# Interface substitutions in a nanobody designed against a type III secretion system protein

The target is a type III secretion system protein from Proteus mirabilis.

Target sequence: MRLPLKHQALISAIAQRQKKIEKEQLKYKKLITEAEQKKKEQEQLISALKSEVPAYEKAGIYSIHSFHQQRRKQAIVLHSINFYVAQVEEIKDKLNDLEKQSEALKKQRQKAVKKQIK

Starting nanobody, numbered sequentially: EVQLVESGGGLVQPGGSLTLSCAASGSISGLNLIAWYRQAPGKKRELVAGILFFGFAFYMDSVKGRFTISRDNAKNSVYLQMNSLRAEDTAVYYCAANDIGKPEFKYWGQGTLVTVSS

Predicted starting complex, target first:
């Protein structure tokens, strides 16, 4: 027969570990939601920039100076698009890592439930 | 360090017009992209329009032909002229900006409310 205090301490330790895992799961859910929102905002920016490039390319060129200025501005817009595309790729990598860590926490919780049943 | 303050929000009837201003506490010449975002109640924040430092403007399809973004470097301000307003344009409008060479919007204003209602 086990002492009541020893048994209560074990039950309390298991409950505290489960609460810690649940708190960490909520943290990752929030981080994933925030990263998804940031990714969507950057994708909107990329789409809006790209949609204006054709109209900008059709602008008239009346002198050699005007031609060089137009080419320089086009290069800056395209470079800006590439910056935001690279940012989206970085966010995709971060999301992948966050989802892996969230899945690892799910497996930890599942293992703890199996031990509790035994 | 740049602080952005939006103004010009208010109540307007459908089909009406409103001009929003985004004033910067410092020079906007160090900023690459200045953009307007909006967030309707219960919805995610979405891009409206943006303008690059050399005056290249771009718009989401939902506002093309109705909204015009412009910048005045002497006044350190960016303006959003909103015409033919609709009920779906009701939102808090935020001004956001990034530094040259950094894609992340670092500077955000606190927002100005636009209500389009009969």
């Amino acid at each position: 027969m086990r002492l009541p205090l020893k048994h209560q301490a074990l039950i309390s330790a298991i409950a505290q570990r489960q609460k810690k895992i649940e708190k960490e799961q909520l943290k990752y859910k929030k981080l994933i939601t925030e990263a998804e929102q940031k990714k969507k905002e950057q994708e909107q920016l990329i789409s809006a920039l790209k949609s204006e490039v054709p109209a900008y390319e059709k602008a008239g060129i009346y002198s050699i100076h005007s031609f060089h200025q137009q080419r320089r501005k086009q290069a800056i817009v395209l470079h800006s698009i590439n910056f935001y595309v690279a940012q989206v790729e970085e966010i995709k990598d971060k999301l992948n890592d966050l989802e892996k860590q969230s899945e690892a926490l799910k497996k930890q919780r599942q293992k703890a439930v199996k031990k509790q049943i035994k | 360090e740049v602080q952005l303050v939006e103004s010009g929000g208010g109540l307007v009837q459908p089909g009406g017009s409103l001009t929003l201003s985004c004033a910067a506490s410092g020079s906007i010449s160090g900023l690459n992209l200045i953009a307007w975002y909006r967030q309707a109640p219960g919805k995610k924040r979405e891009l409206v329009a943006g303008i690059l430092f050399f005056g290249f403007a771009f718009y989401m399809d939902s506002v093309k032909g109705r909204f015009t973004i412009s910048r005045d470097n002497a006044k350190n301000s960016v303006y959003l002229q909103m015409n033919s307003l609709r009920a779906e344009d009701t939102a808090v409008y935020y001004c956001a900006a990034n530094d040259i060479g950094k894609p992340e919007f670092k500077y955000w204003g606190q927002g100005t409310l636009v209500t389009v209602s009969s």

All structures and outcomes here come from computation, not from measurements of binding.

## CDR1, CDR2 and CDR3 against the target helices

The CDR2 substitution A57P leaves predicted stability essentially unchanged. Alanine and proline both only graze target Glu52, so neither appears to add much to the interface. The starting nanobody remains the working design, on which each mutant is built and against which it is judged.

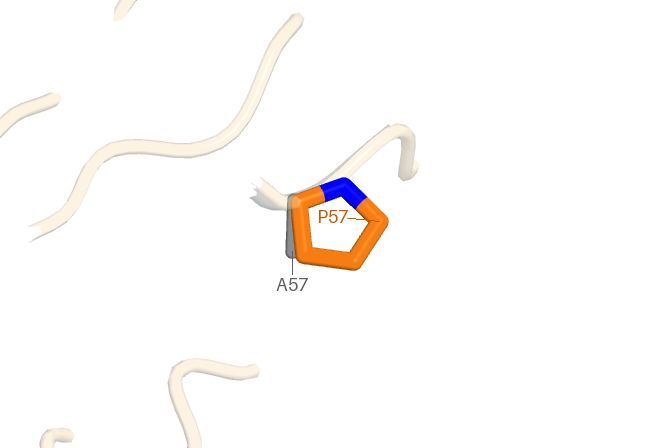
A57P, with the old side chain gray and the new one orange; target residues, blue in other close-ups, are too distant to be drawn. Throughout, dashed lines are the polar contacts of just the one model drawn; the description keeps to bonds found in a majority of the models.

L33R, in CDR1, gives a predicted loss. Binder Leu33 rests against target Leu45 and Tyr84, whereas the mutant cannot be placed reliably. A long, positively charged side chain may fit this largely nonpolar patch poorly.

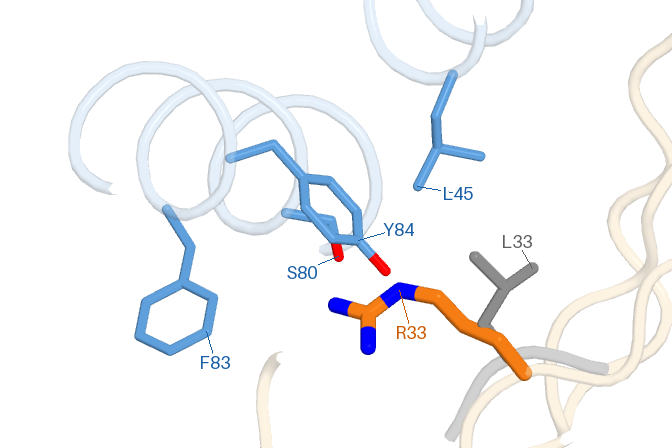
L33R with target Leu45, Ser80, Phe83 and Tyr84.

The CDR2 mutant L52D/F56Y/Y59H is predicted to destabilize the complex strongly. Binder Phe56 originally lies against target Leu49, Glu52, Tyr56 and Val77, while binder Leu52 and Tyr59 make only glancing contacts. The mutant has no dependable pose. Burying a carboxylate near target Leu49 and Val77, or a hydroxyl at binder position 56, could be costly, but the effects cannot be separated.

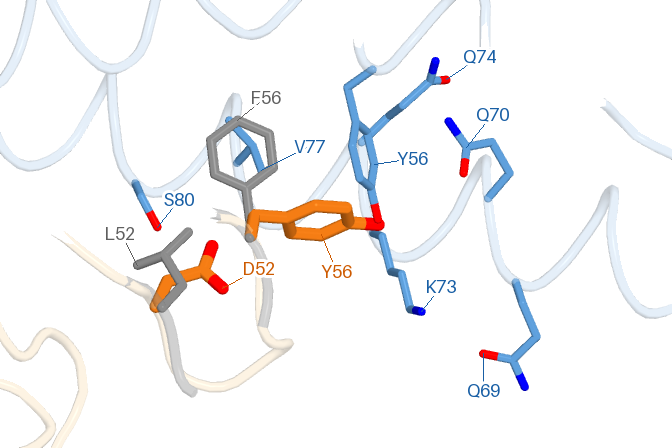
F56Y and L52D overlaid on the working design's pose, with target residues including Tyr56, Lys73, Val77 and Ser80.

A57P/N98Y/P103G brings a predicted loss. Beforehand, CDR3 Asn98 hydrogen-bonds to target Tyr84, and CDR3 Pro103 sits against target Tyr84 and Gln87. The mutant's placement is uncertain, so what replaces these contacts, and which substitution matters, is unknown.

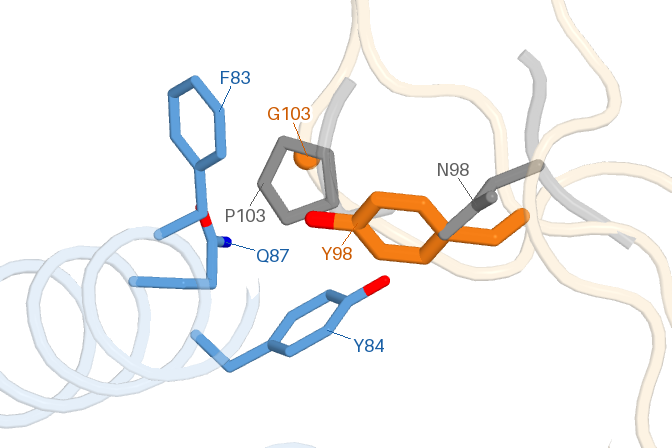
P103G and N98Y overlaid on the working design's pose, with target Phe83, Tyr84 and Gln87.

F58L, in CDR2, is predicted to destabilize the complex. The ring of binder Phe58 covers target Leu45, Ala48, Leu49 and Glu52. No reliable arrangement emerges with leucine, which is also hydrophobic but probably too small to span this stretch of helix.

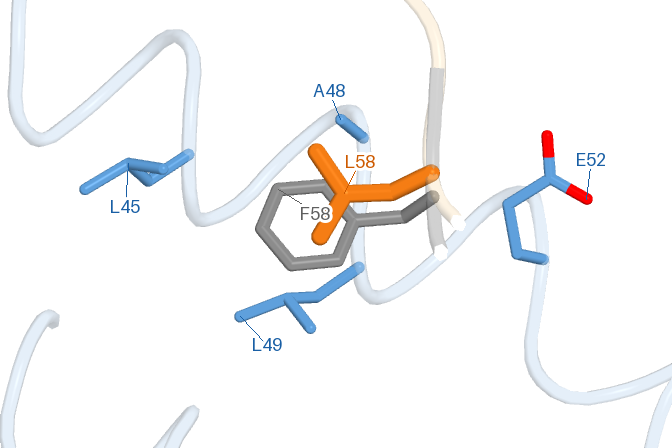
F58L with target Leu45, Ala48, Leu49 and Glu52.

For F105Y, in CDR3, the result is a predicted loss. Binder Phe105 contacts target Leu45. Although the mutant's geometry is unresolved, the added hydroxyl plausibly lacks room or a polar partner there.

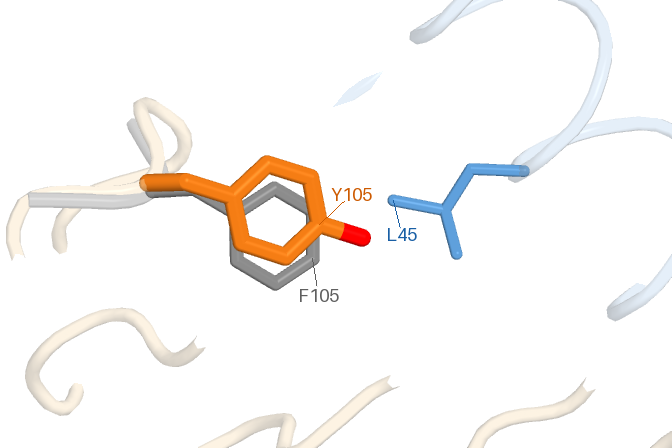
F105Y overlaid on the working design's pose, with target Leu45.

L33V/F56L/F105W is predicted to destabilize the complex. It shrinks the side chains facing target Tyr84 and Val77 and enlarges the CDR3 ring beside target Leu45. With no trustworthy pose the cause stays open, but keeping these positions hydrophobic is evidently not enough.

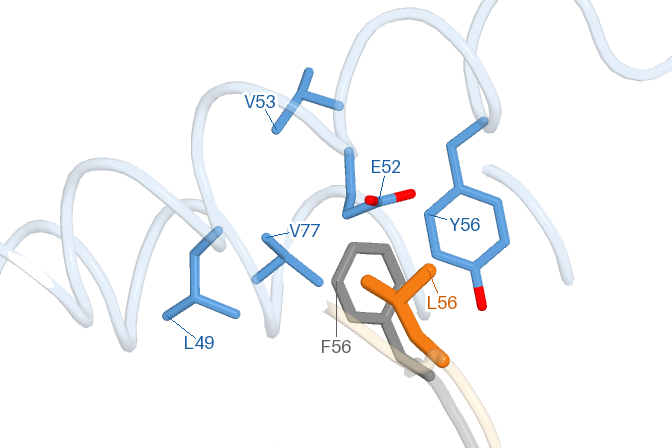
F56L with target Leu49, Glu52, Val53, Tyr56 and Val77.

L33D/A57P/P103G yields a predicted gain and becomes the working design. Binder Asp33 exchanges leucine's nonpolar contacts for a hydrogen bond to target Tyr84. Binder Gly103 gives up proline's packing and forms a backbone hydrogen bond to target Gln42, while binder Pro57 stays peripheral. In CDR2, Leu52 settles against target Leu49 and Ser80, as Phe53 leaves target Ile76 and Phe54 leaves target Lys73. The new polar contacts may outweigh the lost packing. A57P and P103G also occurred in a losing mutant, so the combination seems to matter.

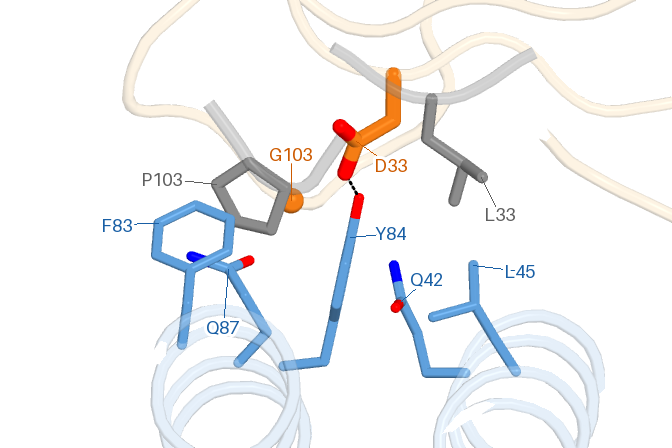
P103G and L33D with target Gln42, Leu45, Phe83, Tyr84 and Gln87.

## CDR3 and the surface from target Lys38 to Gln87

F54V/I100L/E104S is predicted to be neutral and is not kept. Binder Val54 reaches target Ile76 as phenylalanine does, and binder position 100 has no persistent contact with either side chain. Binder Ser104 forfeits the salt bridge to target Lys38, and framework Lys44 parts from target Gln37, with no evident net cost.

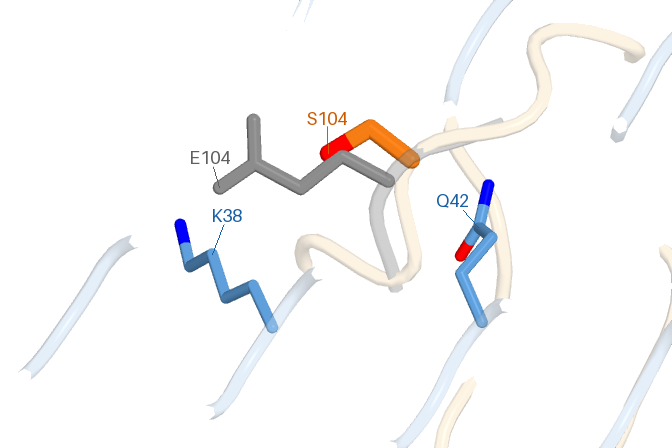
E104S with target Lys38 and Gln42.

N98Y makes little predicted difference and is set aside. Tyrosine replaces the hydrogen bond to target Tyr84 with packing against both that ring and target Phe83. Hydrogen bonds also appear between binder Tyr37 and the backbone of target Glu41, and between the backbone of binder Tyr59 and target Glu52. Added contacts thus need not bring a gain.

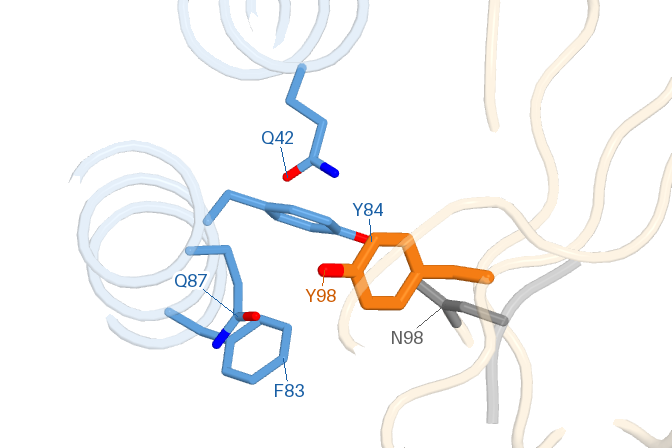
N98Y with target Gln42, Phe83, Tyr84 and Gln87.

With E104A, predicted stability is about the same, and the working design stands. Alanine loses the salt bridge to target Lys38 and merely brushes target Gln42 and Gln87. The ion pair appears dispensable in this background, perhaps because its attraction only repays the cost of removing water from the charges.

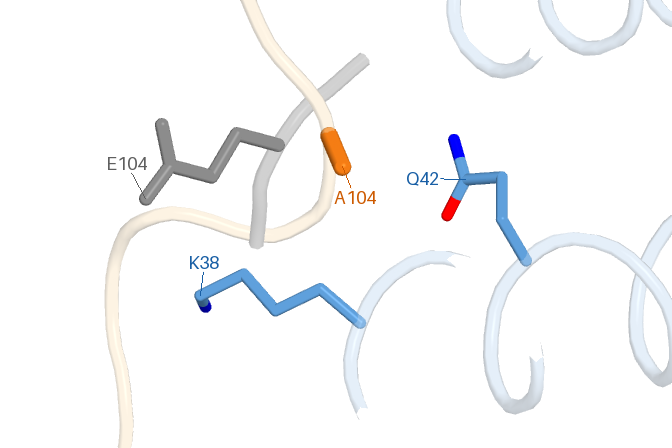
E104A with target Lys38 and Gln42.

F105L is predicted to stabilize the complex and is carried forward. Leucine preserves the contact with target Leu45. Binder Tyr37 gains a hydrogen bond to the backbone of target Glu41, and binder Glu104 now meets target Gln87. In exchange, binder Met60 leaves target Gln44, and binder Lys64 and Asn98 lose their hydrogen bonds to target Ser51 and Tyr84, respectively. Given the loss with tyrosine, a smaller nonpolar side chain may let the loop seat better.

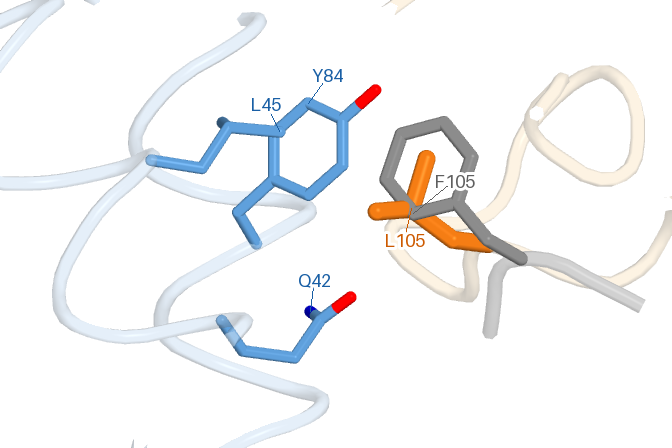
F105L with target Gln42, Leu45 and Tyr84.

N98Y, made in this new background, gives a large predicted loss. Tyrosine lies against target Tyr84, as asparagine does, but binder Leu105 loses target Leu45 and binder Glu104 loses target Gln87. The same substitution was neutral alongside binder Phe105, suggesting that tolerance for a ring here depends on how the rest of CDR3 sits.

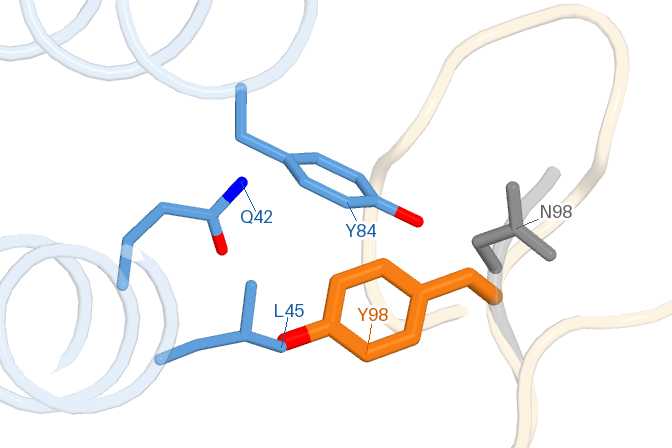
N98Y with target Gln42, Leu45 and Tyr84.

The reversion G103P is predicted to destabilize the complex. Proline retains the backbone hydrogen bond to target Gln42 and adds packing against target Phe83, Tyr84 and Gln87, and binder Asn98 regains its hydrogen bond. However, binder Leu52 separates from target Val77, and binder Glu104 from target Gln87. Glycine's advantage may therefore lie in its small size or backbone freedom.

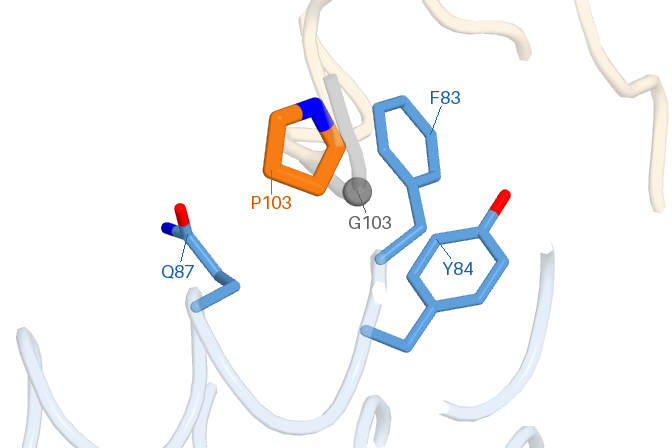
G103P with target Phe83, Tyr84 and Gln87.

F54M/G103W/E104L results in a predicted loss. Binder Met54 keeps target Ile76, and binder Trp103 retains the backbone hydrogen bond while spreading over target His79, Ser80, Phe83 and Tyr84. Binder Leu104 gives up the salt bridge and lies against target Gln42 and Gln87. The broader packing does not explain the loss, though the result fits a preference for glycine at binder position 103.

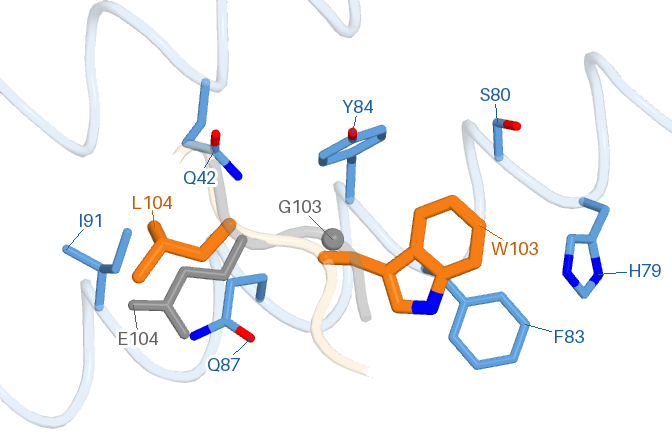
G103W and E104L with target residues including Gln42, His79, Phe83, Tyr84 and Gln87.

## The CDR2 patch and the loops near target Phe83 and Tyr84

L52W/P57Y/G103L is predicted to destabilize the complex greatly. In the working design, binder Leu52 touches target Leu49 and Val77, Pro57 skims target Glu52, and Gly103 bonds to target Gln42. Every substitution adds bulk, so crowding is plausible, but the mutant cannot be positioned well enough to tell.

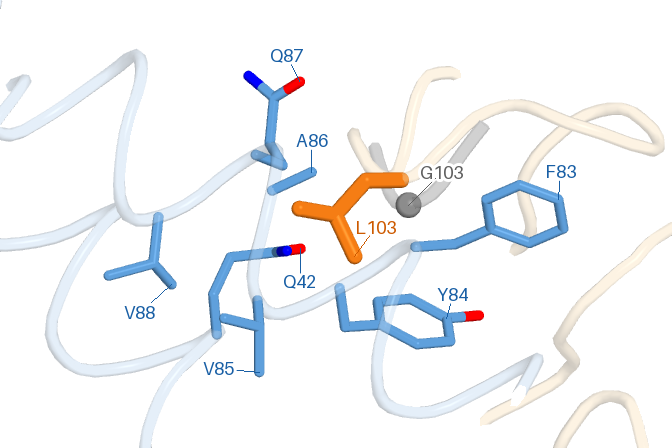
G103L overlaid on the working design's pose, with target residues including Gln42, Phe83, Tyr84 and Gln87.

K102I, in CDR3, leads to a predicted loss. Both side chains scarcely reach target Phe83, and framework Lys44 loses its contact with target Gln37. The local contacts offer no clear explanation.

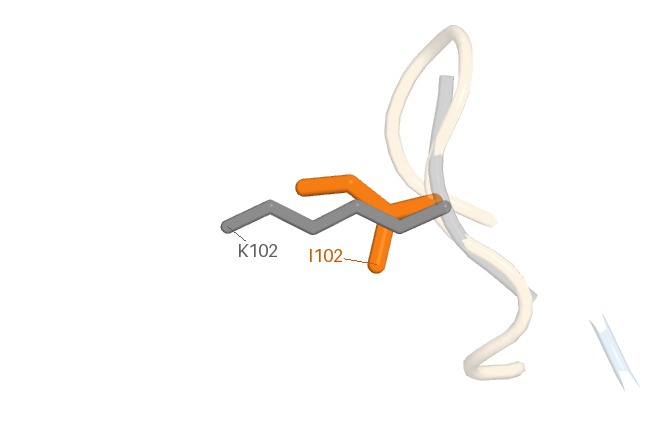
K102I, with no target residue near enough to be drawn.

F56M, in CDR2, causes a large predicted loss. Methionine still meets target Glu52 and Val77 and also reaches target Tyr56. Elsewhere, binder Leu52 leaves target Val77, and CDR3 loses both its hydrogen bond to target Gln42 and its salt bridge to target Lys38. The rigid phenyl ring may help orient the whole binder in a way that flexible methionine cannot.

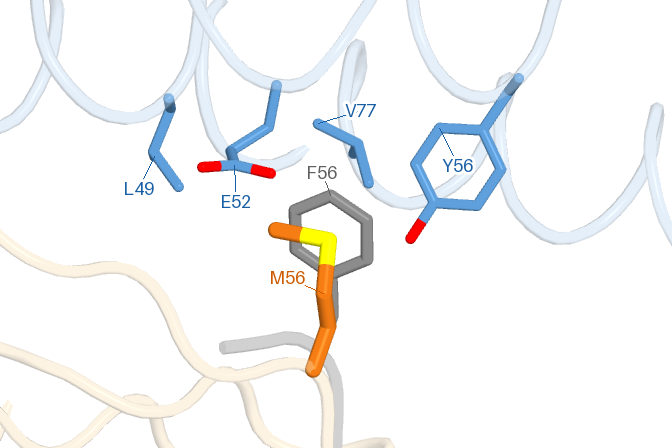
F56M with target Leu49, Glu52, Tyr56 and Val77.

D33L/E104S/K106A is predicted to destabilize the complex markedly. Binder Leu33 returns to target Leu45 and Tyr84 at the expense of aspartate's hydrogen bond, and binder Leu52 leaves target Leu49. Binder Ser104 loses the salt bridge and the close contact with target Gln87, while binder position 106 has no lasting contact before or after. Since removing Glu104 was tolerated earlier, the loss of Asp33 is a reasonable suspect, but the background differs and no mutant isolates it.

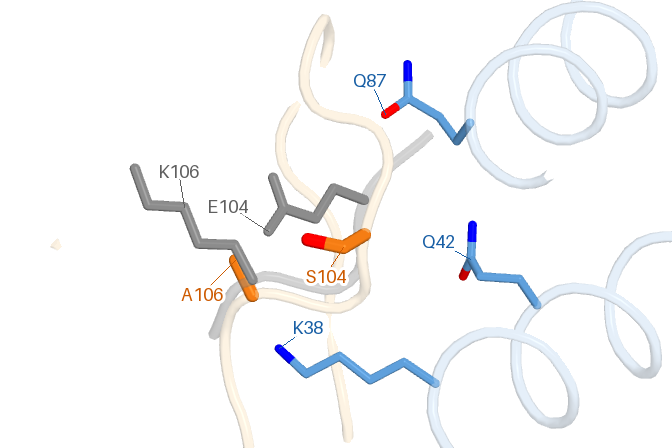
E104S and K106A with target Lys38, Gln42 and Gln87.

## The whole interface

The best design is L33D/A57P/P103G/F105L, a large predicted gain over the starting nanobody. Its interface is modelled with moderate confidence.

Final sequence: EVQLVESGGGLVQPGGSLTLSCAASGSISGLNDIAWYRQAPGKKRELVAGILFFGFPFYMDSVKGRFTISRDNAKNSVYLQMNSLRAEDTAVYYCAANDIGKGELKYWGQGTLVTVSS

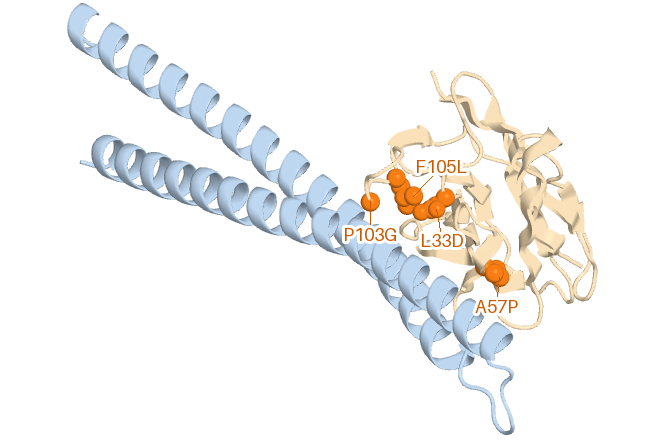
The final complex, with the target pale blue, the binder pale orange and the side chains that differ from the start as orange spheres.

The predictions favor a hydrophobic CDR2, with Phe58 across target Leu45, Ala48, Leu49 and Glu52, Phe56 against target Glu52 and Val77, and Leu52 against target Leu49 and Val77. The framework adds contacts that no substitution tests: Tyr37 and Arg45 with target Glu41, Leu47 with target Gln44 and Leu45, and Lys64 with target Glu52.

Around target Gln42, Leu45 and Tyr84, the predictions favor compact binder residues. Single substitutions support leucine at 105, glycine at 103 and, alongside Leu105, asparagine over tyrosine at 98. Aspartate at 33, hydrogen-bonded to target Tyr84, is supported only by combined mutants. Binder positions 54, 57, 100 and 104 tolerate some change, at least in earlier backgrounds.

The predictions disfavor replacing binder Phe56 with methionine or Phe58 with leucine, as well as arginine at 33, isoleucine at 102, proline at 103 and tyrosine at 105. Mutants that add bulk at 52 or 103 also fare poorly. Extra packing at one position tends not to help when contacts elsewhere on the helices are lost.